The target was a phage protein, or possibly one domain of it.

Target sequence: MKLTKQEQSVVIGTFISILGEQVVNERINPDKLEKTSVIHNELHDNTTPKQRREAMISLLDKTMDVFLENKE

Starting minibinder sequence: SKAKKKKIKELEKILEEKTKTARALVDEVFKQAAEGKNDKEFQILKLKAFLAILSAGDAKFQIEELREEVAEEEAQ

All structures and outcomes described here were computed, and none was measured experimentally.

## Phe61Tyr

The first swap, Phe61Tyr, lay in helix 2 of the starting binder, which could not be placed on the target reliably enough to assign contacts. The variant was predicted to bind far more tightly and became the template, the best design so far and the basis for further swaps. Tyr61 packed against target Val10, Arg52, Arg53 and Met56. An aromatic ring with a polar tip plausibly suited this partly charged, partly hydrophobic patch, although no hydrogen bond was identified.

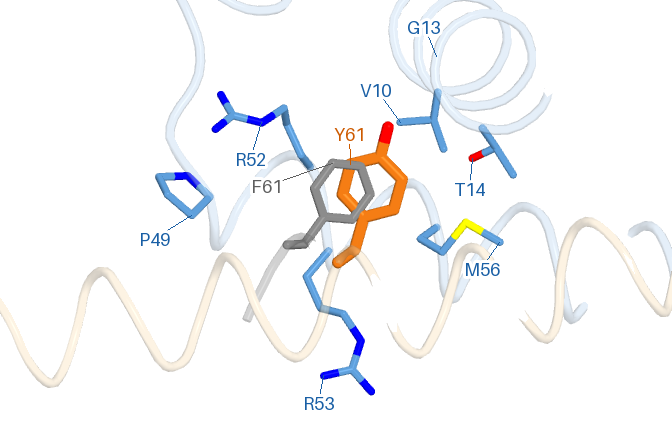
Phe61Tyr, with the old side chain in gray, the new one in orange and target residues, including Val10, Arg52, Arg53 and Met56, in blue. In every panel, a dashed line is a polar contact in that particular model; the text counts only contacts that most of the models share.

## Lys60Ser

Lys60Ser shortened a helix 2 side chain that rested against target Ser17. Predicted binding deteriorated sharply. The variant had no dependable placement, perhaps because serine offered less packing surface or supported the helix poorly.

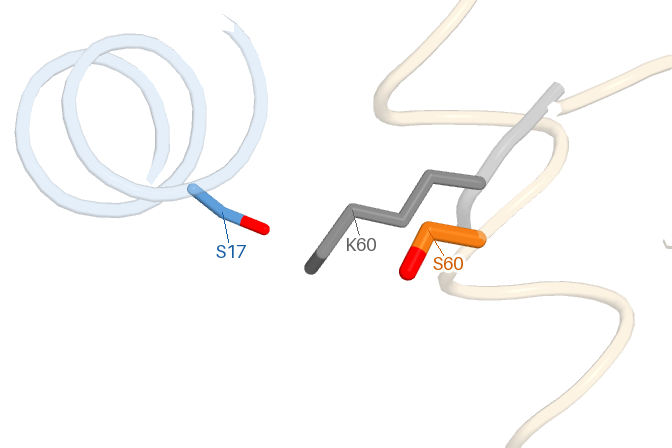
Lys60Ser beside target Ser17.

## Gly57Thr and Tyr61Leu

Gly57Thr and Tyr61Leu were combined in helix 2, where Gly57 had grazed target Thr14, Ile18 and Met56, and Tyr61 had covered target Val10, Arg52, Arg53 and Met56. With both introduced, the design became a much weaker binder in the prediction. No reliable complex emerged. Crowding at position 57, loss of the ring at 61, or both could have been responsible.

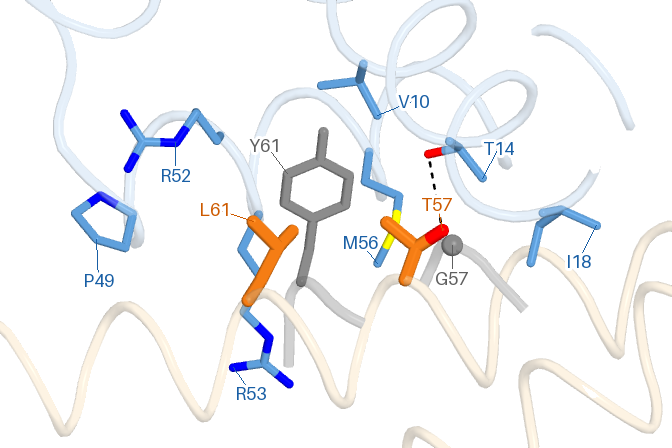
Gly57Thr and Tyr61Leu among target residues including Val10, Thr14, Ile18, Arg53 and Met56.

## Lys60Leu

Lys60Leu replaced the lysine lying against target Ser17 with a hydrophobic residue. The variant's computed grip was about as tight as before, and the template was kept. Leu60 only brushed Ser17, suggesting that neither charge nor close contact was essential here. Leucine and lysine both favor helices more than serine does.

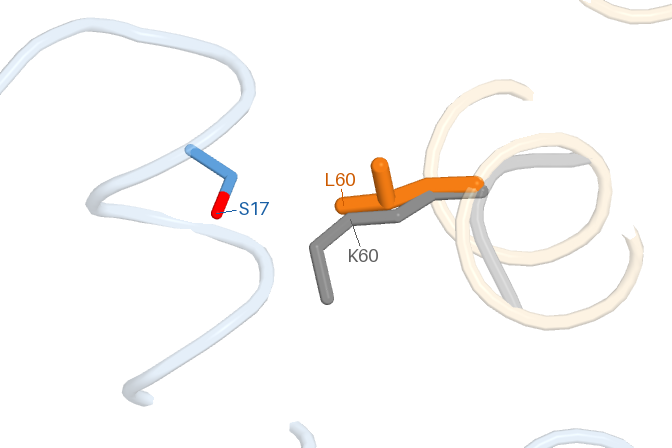
Lys60Leu beside target Ser17.

## Leu15Ala and Leu54Thr

Leu15Ala trimmed a helix 1 residue at the edge of target Ile18, while Leu54Thr altered a helix 2 residue seated against target Met56, Leu59, Leu60 and Thr63. The modelled complex held together far less tightly than the template's. Its arrangement was uncertain. A small polar residue probably suited the hydrophobic patch at position 54 poorly, but the swaps were not separated.

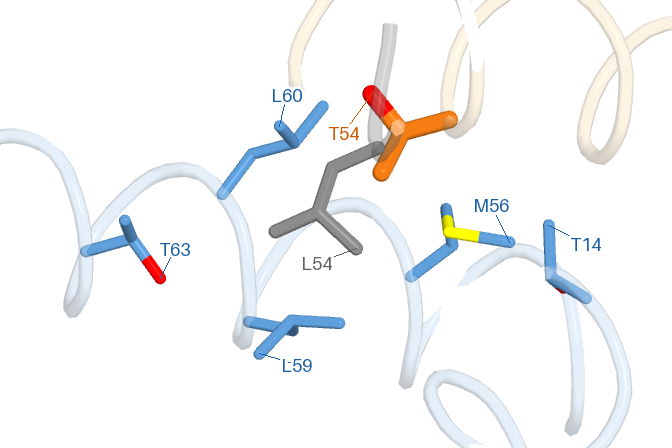
Leu54Thr with target Thr14, Met56, Leu59, Leu60 and Thr63.

## Ala24Ser and Tyr61Phe

Ala24Ser changed a helix 1 residue without persistent target contacts, and Tyr61Phe removed the hydroxyl from the ring on target Val10, Arg52, Arg53 and Met56. Binding was predicted to deteriorate greatly. Like the starting design, from which it differed only at position 24, the variant lacked a well-defined placement, so the reversion alone could account for the loss.

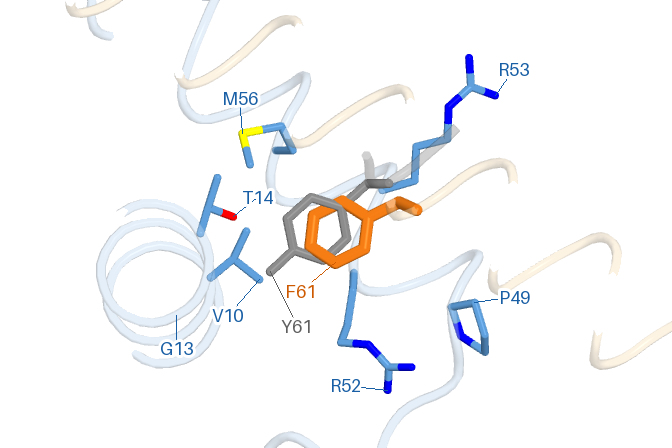
Tyr61Phe near target Val10, Arg52, Arg53 and Met56.

## Asp58Met and Glu68Val

Asp58Met and Glu68Val removed two acids from helix 2. Asp58 had formed a salt bridge with target Arg53 and touched target Met56 and Leu60, while Glu68 had rested on target Pro49. The swaps produced a far weaker predicted binder.

Met58 lay against target Met56 and Ile57, and Val68 scarcely reached Pro49. Binder Ile53 gained contacts with target Thr14 and Ile18, as did binder Glu65 with target Lys50, whereas binder Arg23 and Gln62 lost their packing on target Leu19 and Arg53, respectively. Placing two hydrophobic residues along a basic stretch of the target may have shifted the interface unfavorably.

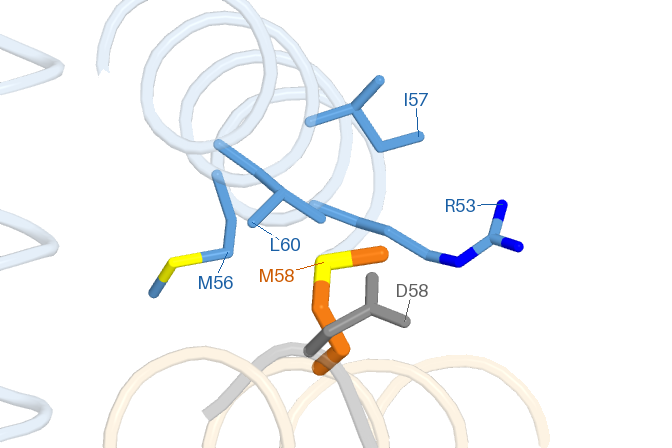
Asp58Met with target Arg53, Met56, Ile57 and Leu60.

## Glu16Lys

Glu16Lys reversed a charge in helix 1, at a position with no consistent target contact. The predicted grip was essentially unchanged, and the swap was not retained. Lys16 likewise found no lasting partner, which probably explained the tolerance, although binder Glu65 lost its packing against target Arg53.

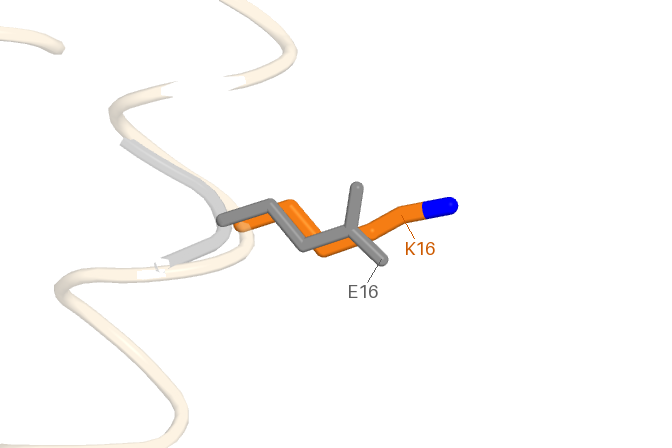
Glu16Lys, with no target residue close enough to be drawn.

## Ala56Leu and Gln62Tyr

Ala56Leu and Gln62Tyr enlarged helix 2 residues that touched target Ile18 and Arg53, respectively. The complex was predicted to be far less tightly bound than the template's. The binder could not be positioned with confidence. Either larger side chain might have obstructed close approach, but their effects could not be distinguished.

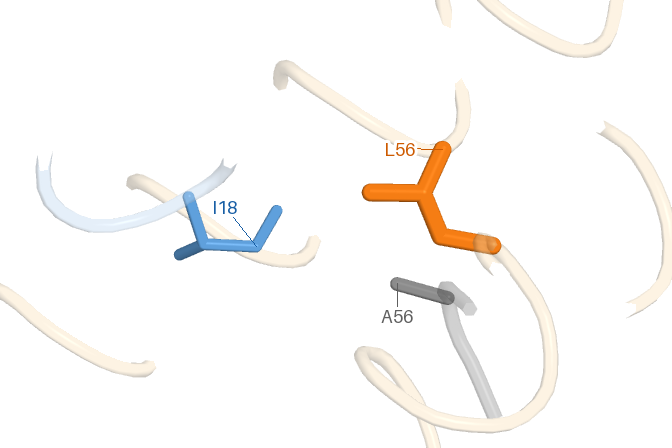
Ala56Leu beside target Ile18.

## Gly57Asn

Gly57Asn added a side chain where helix 2 skimmed target Thr14, Ile18 and Met56. Computed binding deteriorated severely. As in the variant containing Thr57, no convincing complex was obtained. Glycine's value probably lay in its small size, which let the helices approach closely.

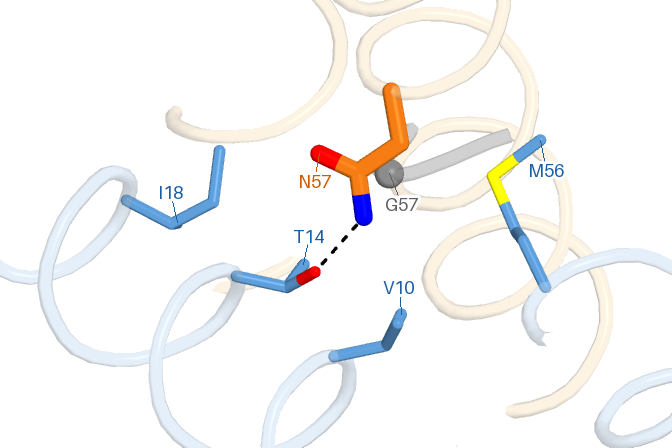
Gly57Asn with target Val10, Thr14, Ile18 and Met56.

## Ile53Gln

Ile53Gln placed an amide at a helix 2 position that packed against target Phe15 and Leu19. Once it was introduced, the design was expected to be a much weaker binder. Its contacts could not be assigned reliably, but polar glutamine was presumably a poor partner for those two hydrophobic residues.

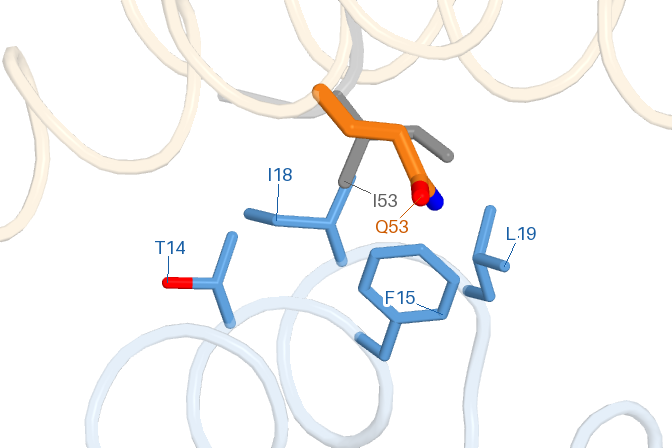
Ile53Gln, superimposed on the template's pose, with target Thr14, Phe15, Ile18 and Leu19.

## Gln62His

Gln62His altered a helix 2 residue lying against target Arg53. The variant's modelled grip was tighter than before, and it became the template. His62 kept the packing and added a hydrogen bond to Arg53, which may have contributed. Other changes complicated that reading: binder Glu65 gained contact with target Lys50, binder Asp58 left target Met56, and binder Glu64 lost a salt bridge to target Arg52.

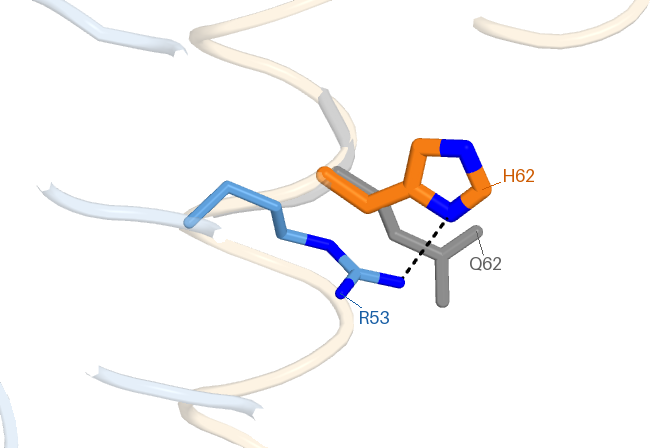
Gln62His beside target Arg53.

## Ile44Arg

Ile44Arg put a long, charged side chain at a helix 2 position without a stable target contact. The complex was predicted to be about as tight as that of the template, which was retained. Arg44 formed a hydrogen bond to the backbone of target Lys71, but such a bond near a possibly mobile chain end may have been worth little.

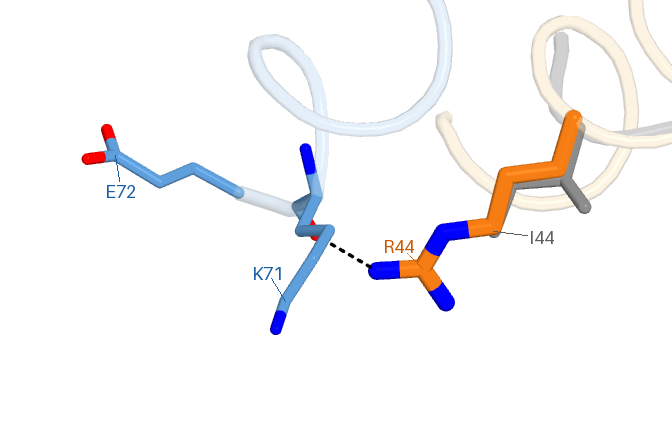
Ile44Arg with target Lys71 and Glu72.

## Leu47Gln and Ser55Ile

Leu47Gln and Ser55Ile were paired in helix 2, where Leu47 had leaned on target Phe67 and Ser55 had just reached target Leu60. Predicted binding improved, and both swaps entered the template. Gln47 and Ile55 made much the same contacts as their predecessors, while binder Phe30 gained packing against target Val23. The local contacts did not explain the gain, and neither swap could be credited alone.

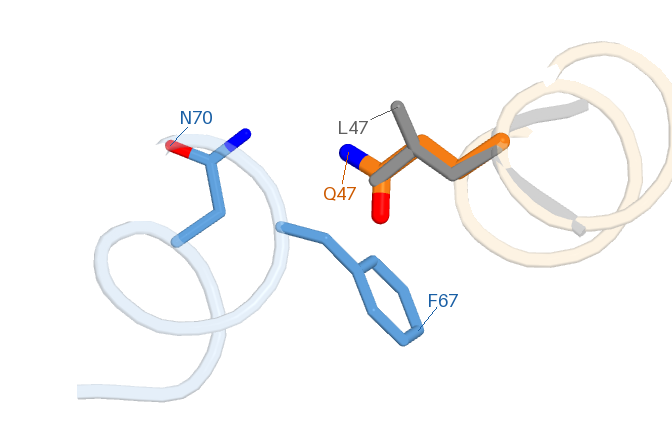
Leu47Gln with target Phe67 and Asn70.

## Tyr61Phe

Tyr61Phe was now made alone, again changing the ring that faced target Val10, Arg52, Arg53 and Met56. The design became a weaker predicted binder. Phe61 kept those partners, while binder Ile53 gained contact with target Thr14 and binder Glu65 lost its packing on target Arg53. The hydroxyl thus appeared to matter, perhaps by suiting the polar surroundings of the arginines.

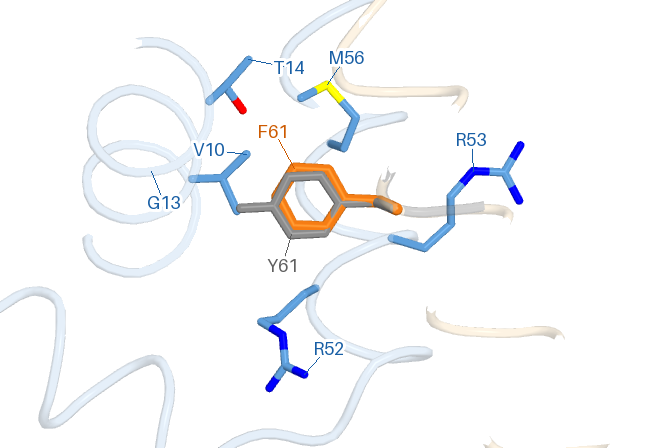
Tyr61Phe with target Val10, Gly13, Thr14, Arg52, Arg53 and Met56.

## Phe30Tyr and Tyr61Gln

Phe30Tyr modified a helix 1 ring resting on target Val23 and Arg27, and Tyr61Gln removed the ring spanning target Val10, Arg52, Arg53 and Met56. The variant's computed grip was looser than before. Of these target partners, Tyr30 kept only Arg27, and Gln61 only Arg53 and Met56. Reduced packing at either site could have caused the decline.

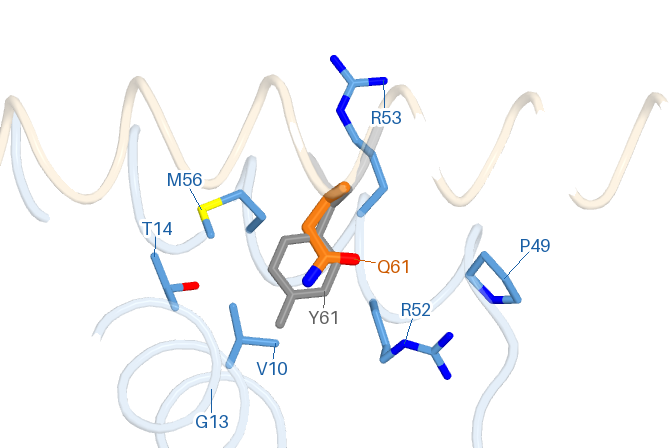
Tyr61Gln near target Val10, Arg52, Arg53 and Met56.

## Asp58Asn

Asp58Asn neutralized the helix 2 acid that paired with target Arg53 and touched target Leu60. The modelled complex was about as tight as before, and the template kept Asp58. Asn58 preserved the Leu60 contact without the salt bridge. That bridge therefore seemed dispensable here, making its loss a doubtful sole explanation for the earlier result with Asp58Met and Glu68Val.

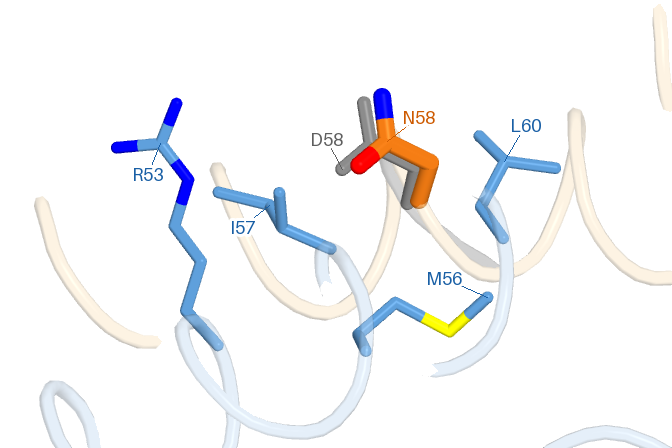
Asp58Asn with target Arg53, Met56, Ile57 and Leu60.

## Arg23Phe and His62Gly

Arg23Phe replaced a helix 1 residue hydrogen-bonded to the backbone of target Ile18. His62Gly removed a helix 2 side chain that, in this template, simply packed against target Arg53. Binding after these swaps was predicted to deteriorate markedly. Phe23 only grazed target Leu19 and Val23, Gly62 hardly met Arg53, and binder Phe30 lost target Val23. The missing hydrogen bond, thinner packing and glycine's flexibility may each have contributed.

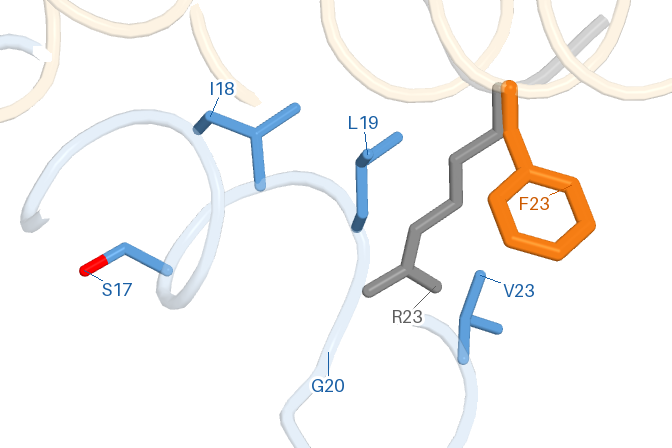
Arg23Phe with target Ser17, Ile18, Leu19, Gly20 and Val23.

## The resulting design and the target's preferences

The best design carried Phe61Tyr, Gln62His, Leu47Gln and Ser55Ile. It was predicted to bind far more tightly than the starting binder, although its interface was modelled with only moderate confidence.

Final sequence: SKAKKKKIKELEKILEEKTKTARALVDEVFKQAAEGKNDKEFQILKQKAFLAILIAGDAKYHIEELREEVAEEEAQ

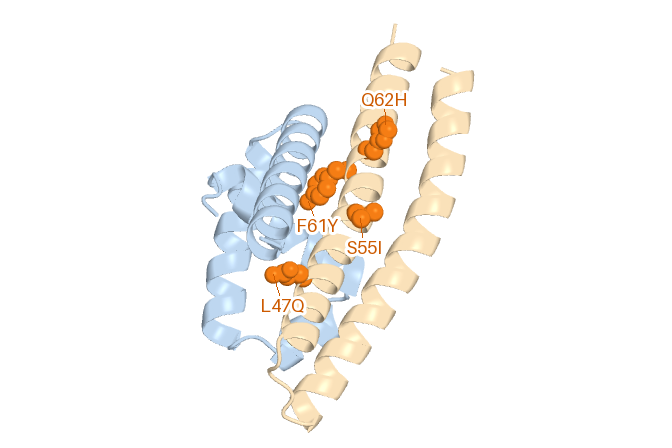
The final complex, with the target in pale blue, the binder in pale orange and side chains that differ from the start as orange spheres.

The predictions favored an interface carried mainly by binder helix 2. The clearest preferences were for tyrosine at 61, against target Val10, Arg52, Arg53 and Met56; glycine at 57, where the helices came close; hydrophobic isoleucine at 53, against target Phe15 and Leu19; and histidine over glutamine at 62, beside target Arg53. Position 60 accepted lysine or leucine, and position 58 aspartate or asparagine. Paired swaps gave less direct support to binder Leu54 on the patch around target Leu59 and Leu60, a small residue at 56, Gln47 together with Ile55, and Arg23 and Phe30 in helix 1.

The predictions argued against a larger residue at binder position 57, a polar one at 53, serine at 60 and loss of the tyrosine at 61, even of its hydroxyl alone. Reversing a charge away from the interface or adding a hydrogen bond to the target's tail brought no predicted benefit.